Student: The target is a DUF4189 domain-containing protein from Roseobacteraceae.

Target sequence: MKTRILALAMIMGLTGQVASAGQCGFAYCWGAVAIGQGGVWGWAHSHYSEQSAINALQNECGGNCDNLHTFYNSCGAIAEGSSGNWGFGEGATRAHAEYTAKAYCATYGGGCEIRAWACSP

Starting nanobody binder: QGQLVESGGGLVQPGGSLRLSCADAGSLFYLKTMAWYRQAPGKERELVARITPFNSANYADFVKGRFTISRDNAKSTLYLQMNSLKPEDTAMYYCARREFTPGGSSYYWGQGTRVTVSA

The two are predicted to dock like this:
Amino acid sequence: MKTRILALAMIMGLTGQVASAGQCGFAYCWGAVAIGQGGVWGWAHSHYSEQSAINALQNECGGNCDNLHTFYNSCGAIAEGSSGNWGFGEGATRAHAEYTAKAYCATYGGGCEIRAWACSP
Amino acid sequence: QGQLVESGGGLVQPGGSLRLSCADAGSLFYLKTMAWYRQAPGKERELVARITPFNSANYADFVKGRFTISRDNAKSTLYLQMNSLKPEDTAMYYCARREFTPGGSSYYWGQGTRVTVSA
């Protein structure tokens, strides 16, 4: 489990003076989840930009995550099934994101399980 | 992949209200993140509000407090209640449905409904 939210907030100067809508000290707190070839998966959260979240996750995957989805000020999840079917979901809570991801995945095949999730409130 | 059809736009005086509707002819509306975007002449299309399947909403700073996004999953319809309208709200308003592929996401767009705020 990655514990970046507290460290990023402290390092990036999350103080009482930052104009922020998200809990990471920025107006938009970006996260990402991904799956890829060879059973890899990853996540990122509490990034100041969409590209920063993408870059962090790609570094985790070593370039092997080719199914990647971003979200902000919310939670995201990605599910994968037994025949390569998948689904992504986002919501205010982990549970809502995971439900949506599994429901999408299930419309395309069986065996759907959550591979990665993250919250970036 | 169904059509998105917006309605409810029109001409309104400053301080007035409008309610925009967007009917989604596609399937599985209840699982989809939906949004309203707008585009004023000569400007980039910009997010107004978005709403997730479980009714969690996010708003652009310029419209918070004045607009409310909502959805009716039984009718597969997205709404935008716009109050305290200002001339700078004049734009084409687009309903959008977030679509996903392995390479990322994009929006499927409706044709838009025009909102004009002038005296």

Tutor: All the structures and binding outcomes here are computed predictions, with nothing measured in an experiment.

Student: The first round changes the binder's S to D at position 105. What happens?

Tutor: It is predicted to boost binding and becomes the running best. In CDR3, S105 has no lasting contact with the target, whereas D105 lies against the target's H69 and hydrogen-bonds to it. The carboxylate probably offers histidine a better partner than serine's short hydroxyl does.

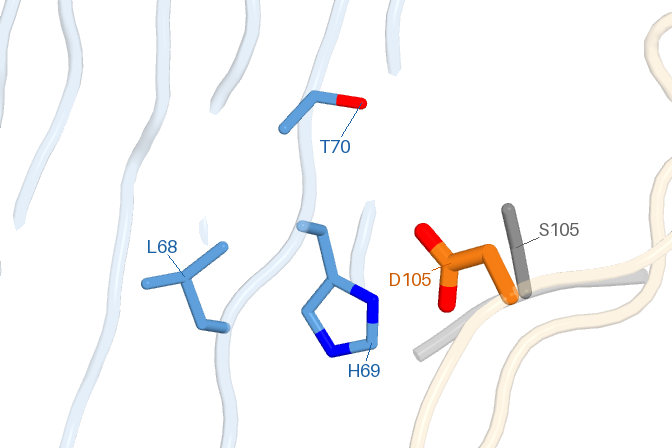
S to D at position 105, with the old side chain gray, the new one orange, and target residues L68, H69 and T70 blue. Dashes in these pictures mark polar contacts in a single prediction; the discussion ignores those that don't recur across predictions.

Student: What about R to N at position 98 with P to H at position 102?

Tutor: That ranks far worse, so both are dropped. In the running best, the binder's R98 forms a salt bridge with target E90 and hydrogen-bonds to the target's T70 backbone, while binder P102 rests on target N67 and W86. The variant has no reliable placement, and either CDR3 mutation could be responsible.

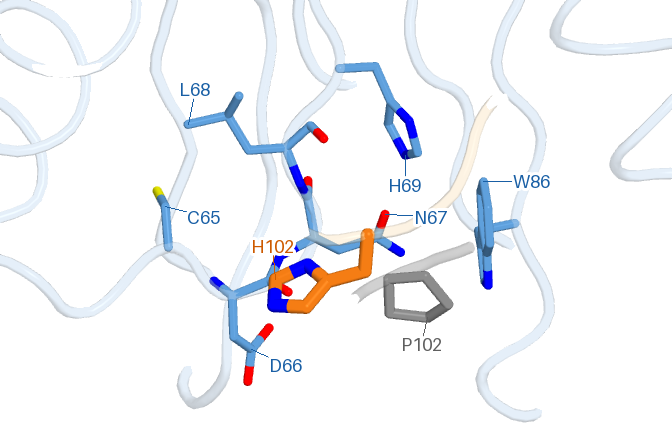
P to H at position 102, overlaid on the earlier pose beside target N67 and W86.

Student: And P to A at position 53 with F to Y at position 100?

Tutor: The pair comes out behind in the prediction. In CDR2, A53 only grazes the target, much as proline does. Binder Y100 extends phenylalanine's contact with target F88 to H69 and W86, but binder R98 loses its salt bridge and hydrogen bond, which may outweigh the extra packing.

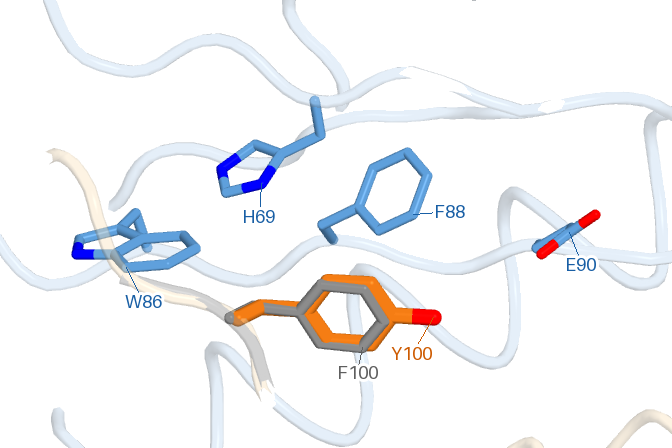
F to Y at position 100, with target H69, W86, F88 and E90.

Student: How does K to T at position 32 fare with T to R at position 101?

Tutor: The ranking is essentially unchanged, and neither is kept. Before and after, position 32 only brushes target Y104, and position 101 target H69 and W86, so little seems to be at stake.

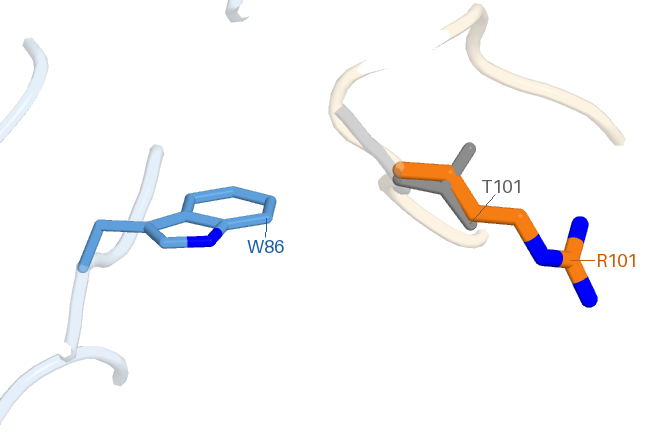
T to R at position 101, near target W86.

Student: Next comes K to R at position 32 with S to F at position 56.

Tutor: The calculation favors this pair, and both enter the running best. R32 stays at the fringe of target Y104. In CDR2, S56 touches only target A92, while F56 also covers N73 and S74. That broader contact is a plausible cause, though the two mutations are not separated.

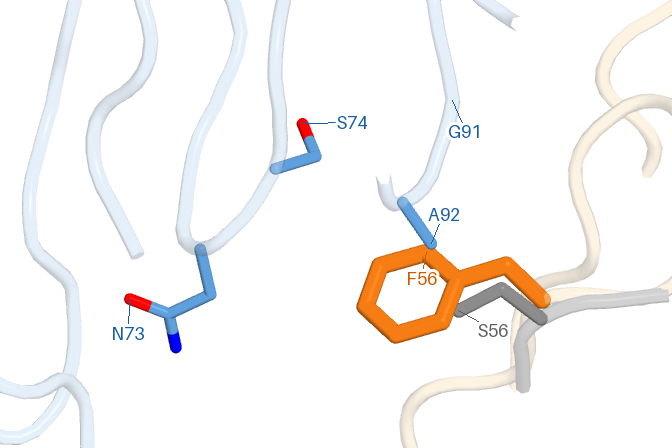
S to F at position 56, with target N73, S74 and A92.

Student: What follows from F to I at position 56?

Tutor: The design ranks far worse and cannot be placed with confidence, so F56 stays. Losing the ring's contacts with target N73 and S74 seems an incomplete explanation, since serine manages without them. Isoleucine's branching near the backbone may fit poorly.

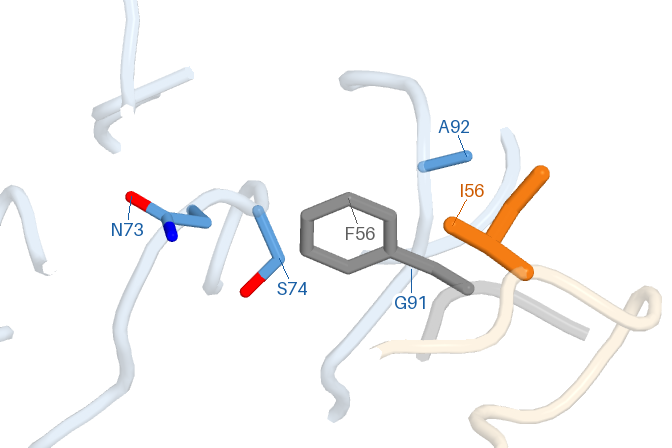
F to I at position 56, near target N73, S74 and A92.

Student: And D to K at position 105?

Tutor: It is predicted to diminish binding. Lysine gains a salt bridge with target E50 but gives up aspartate's hydrogen bond and packing with target H69. The histidine appears to be the more valuable partner, and D105 remains.

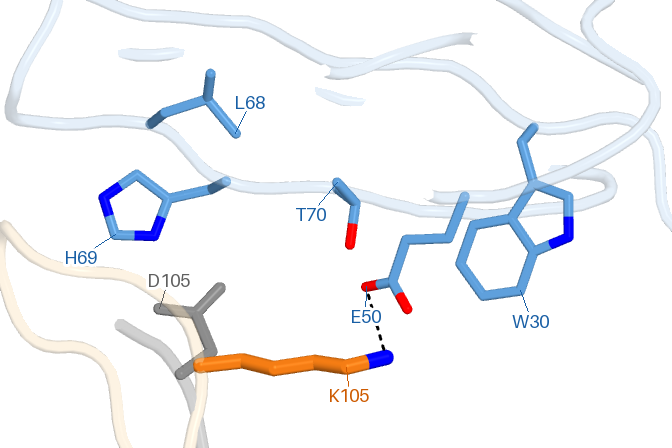
D to K at position 105, with target E50 and H69.

Student: What does L to I at position 31 do?

Tutor: The modelled interaction gets weaker, so leucine stays. Both CDR1 side chains sit against T100, A103 and Y104 on the target's helix, and I31 even adds a backbone hydrogen bond to Y104. The contacts do not explain the decline.

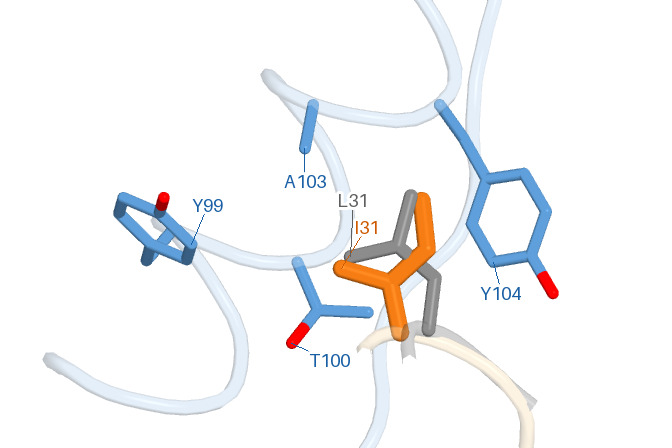
L to I at position 31, beside target T100, A103 and Y104.

Student: How about Y to W at position 59 with F to L at position 100?

Tutor: They come out about level with the running best and are not adopted. Neither residue at position 59 holds a target contact. Binder L100 keeps phenylalanine's contacts with target W86 and F88 and adds Y104, suggesting that this aromatic patch also accepts a nonaromatic hydrophobic group.

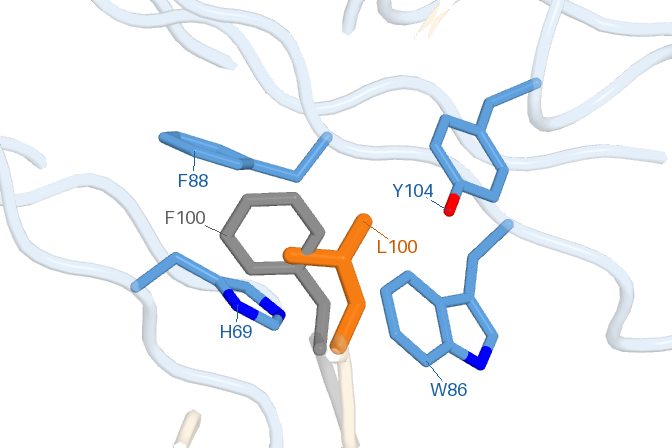
F to L at position 100, among target W86, F88 and Y104.

Student: What about F to H at position 54?

Tutor: The calculation disfavors it. The binder's F54 lies against both H96 and Y99 on the target's helix, while histidine retains only H96. A smaller, more polar ring probably covers this surface less well.

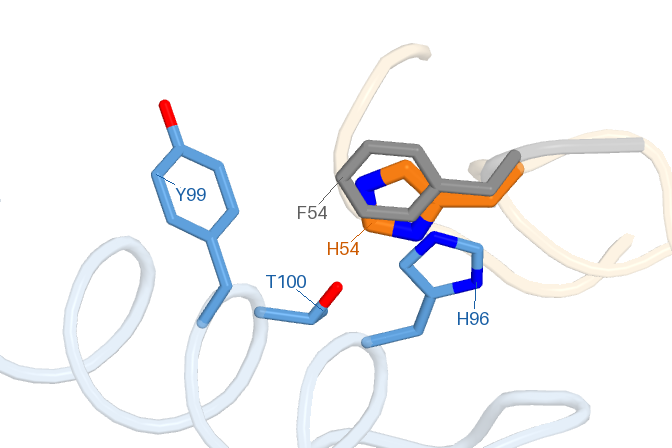
F to H at position 54, with target H96 and Y99.

Student: This round pairs T to L at position 52 with F to S at position 56.

Tutor: It comes out ahead in the prediction and is the new running best. Like threonine, L52 contacts target E90, and binder P53 now settles against E90 too. The restored S56 gives up target N73 and S74 and only skims A92. Leucine may seat CDR2 better, but other contacts shift in both directions, and neither mutation is tested alone.

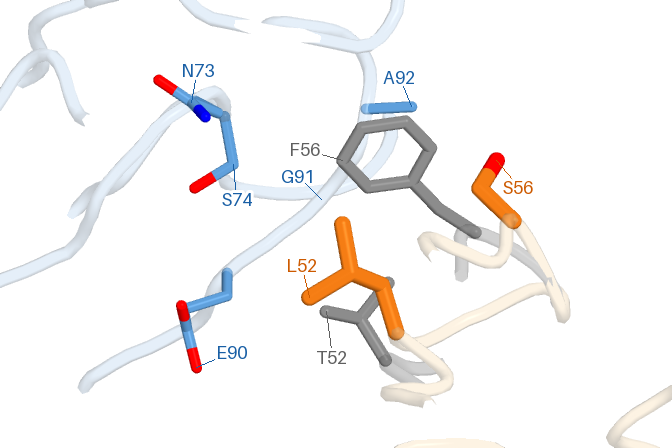
T to L at position 52 and F to S at position 56, with target N73, S74, E90 and A92.

Student: And R to I at position 50 with F to S at position 54?

Tutor: The variant falls far behind, without a dependable pose. Isoleucine cannot supply the side-chain hydrogen bond that binder R50 makes to the target's Y72 backbone, and serine lacks the ring that meets target H96 and Y99. Either loss could matter.

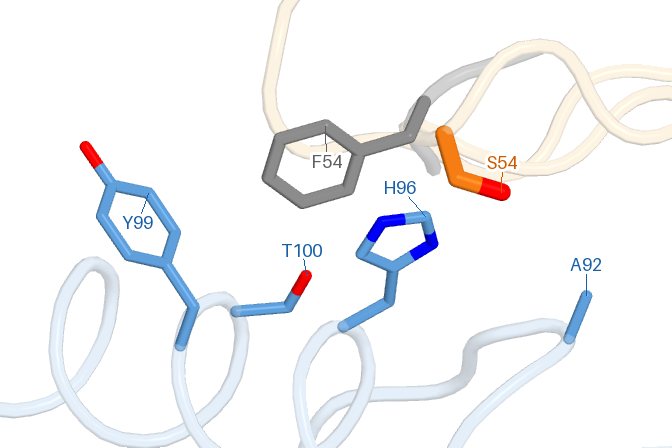
F to S at position 54, overlaid on the earlier pose near target H96 and Y99.

Student: What happens with R to D at position 98 and D to T at position 105?

Tutor: The modelled interaction gets much weaker. D98 puts a negative charge beside target E90, where arginine has a salt bridge, and binder T33 loses its hold on E90 as well. T105 also drops the contacts with target H69. Charge repulsion is a likely contributor, though its share is unknown.

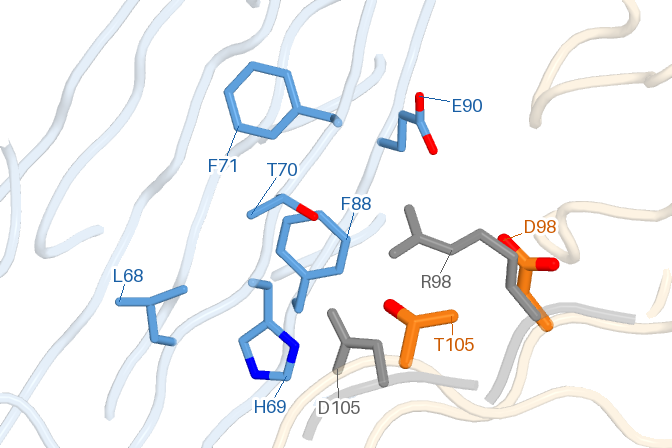
R to D at position 98 and D to T at position 105, with target H69, T70 and E90.

Student: How about L to R at position 52 with R to G at position 98?

Tutor: This is strongly disfavored by the calculation, and no trustworthy pose emerges. Both original residues contact target E90. Glycine removes the side chain that forms the salt bridge, and an arginine at position 52 apparently cannot stand in for it.

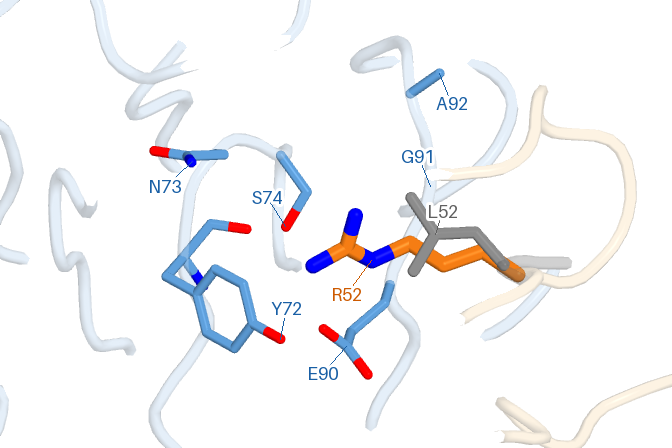
L to R at position 52, overlaid on the earlier pose near target Y72 and E90.

Student: What does L to S at position 31 do?

Tutor: It ranks worse. Serine keeps the backbone hydrogen bond and contact with target Y104 but loses leucine's reach to Y99 and T100. Together with the isoleucine result, this suggests that both size and shape matter against the helix.

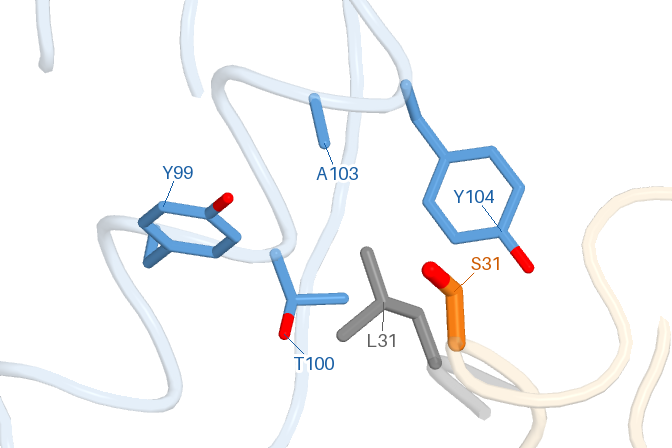
L to S at position 31, beside target Y99, T100 and Y104.

Student: And R to N at position 32 with N to Y at position 58?

Tutor: Together they are predicted to diminish binding. N32 turns a glancing contact with target Y104 into a hydrogen bond, and position 58 goes from no stable contact to brushing target Y28 and N73. However, binder D105 loses target H69, which may cost more than those gains return.

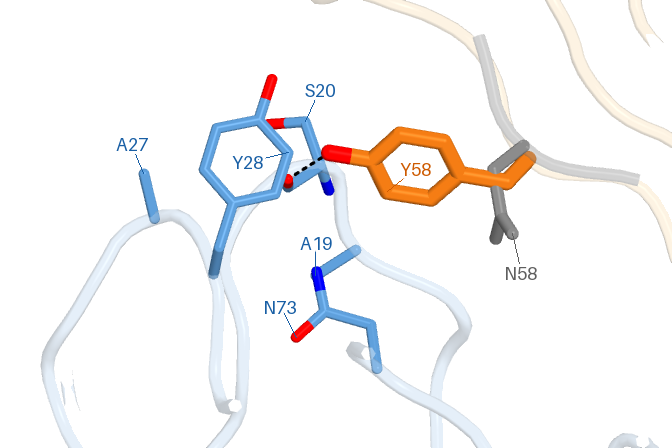
N to Y at position 58, near target Y28 and N73.

Student: What about P to W at position 53 with D to T at position 105?

Tutor: That pair ranks far worse. W53 trades proline's contacts with target E90 and T100 for H96 and Y99, while binder F54 loses H96. T105 leaves target H69 for W30, E50 and T70. Despite new hydrogen bonds, the binder seems to shift into a less favorable arrangement.

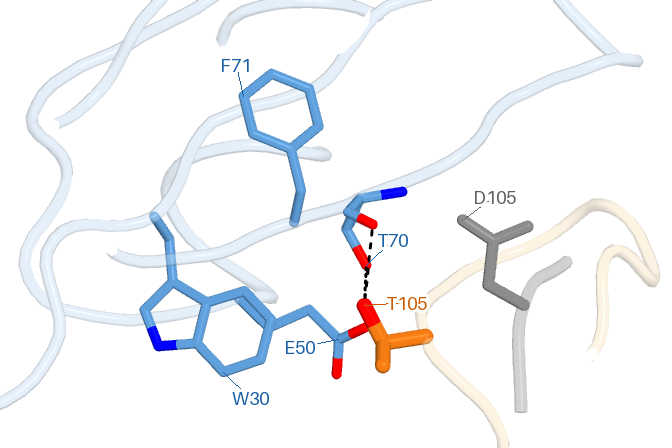
D to T at position 105, with the old binder overlaid on the new pose near target W30, E50 and T70.

Student: How does L to S at position 52 fare with D to Y at position 105?

Tutor: It comes out far behind in the prediction, with its placement uncertain. Serine offers less surface than leucine to target E90, and tyrosine replaces the carboxylate beside target H69 with a bulky ring. Their effects cannot be told apart.

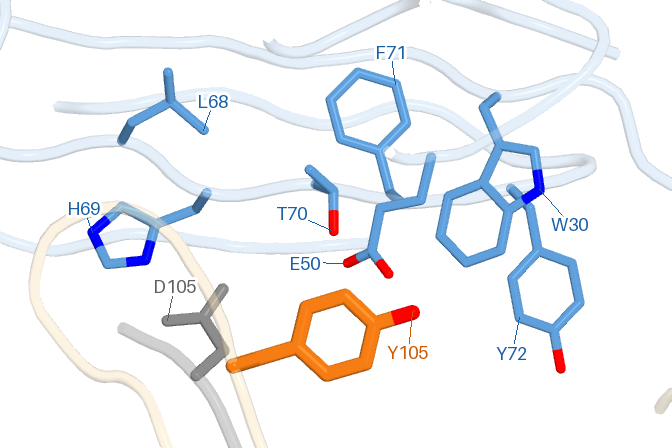
D to Y at position 105, overlaid on the earlier pose near target H69 and T70.

Student: And L to V at position 52?

Tutor: The modelled interaction weakens, so leucine stays. Valine touches target G91 instead of E90. Shorter and branched like the original threonine, it probably fills this space less well.

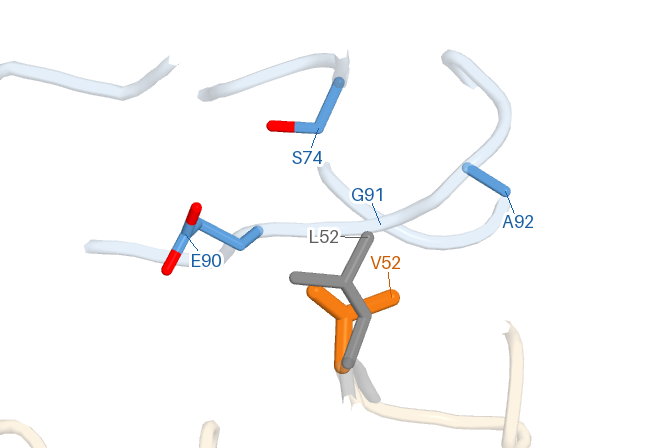
L to V at position 52, with target E90 and G91.

Student: Which design is best overall?

Tutor: It carries K to R at position 32, T to L at position 52 and S to D at position 105, with position 56 back to serine. It ranks far better than the start, and its predicted interface is confident.

Final sequence: QGQLVESGGGLVQPGGSLRLSCADAGSLFYLRTMAWYRQAPGKERELVARILPFNSANYADFVKGRFTISRDNAKSTLYLQMNSLKPEDTAMYYCARREFTPGGDSYYWGQGTRVTVSA

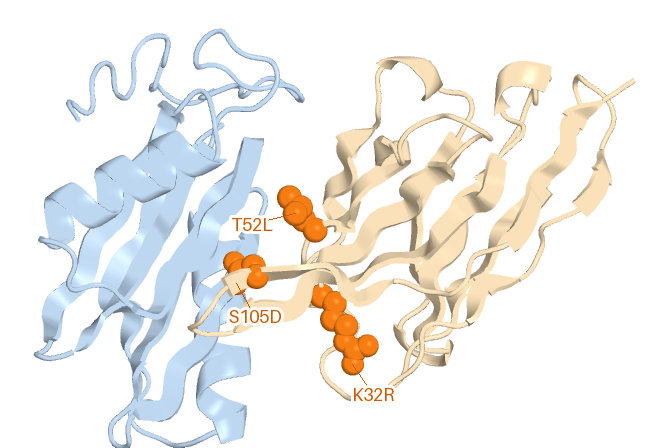
The final complex, with the target pale blue, the binder pale orange, and side chains that differ from the start as orange spheres.

Student: So what does this target want from a binder?

Tutor: Along the target's strands, the predictions favor matched polar partners: binder R98 for target E90 and the T70 backbone, and binder D105 for target H69. The binder's T33, L52 and P53 also gather around E90, while its R50 hydrogen-bonds to the target's Y72 backbone.

On the target's helix, they favor hydrophobic cover from leucine at binder position 31 and phenylalanine at 54. The binder's F100 and P102 meet target F88 and W86, with leucine apparently tolerated at 100.

The predictions argue against lysine at binder position 105, valine at 52, isoleucine at 31 or 56, and smaller polar residues at 31 or 54. Every replacement of R98 also ranks far worse, although each comes with a second mutation. Above all, they favor keeping the contacts with target E90 and H69 over trading them for new ones.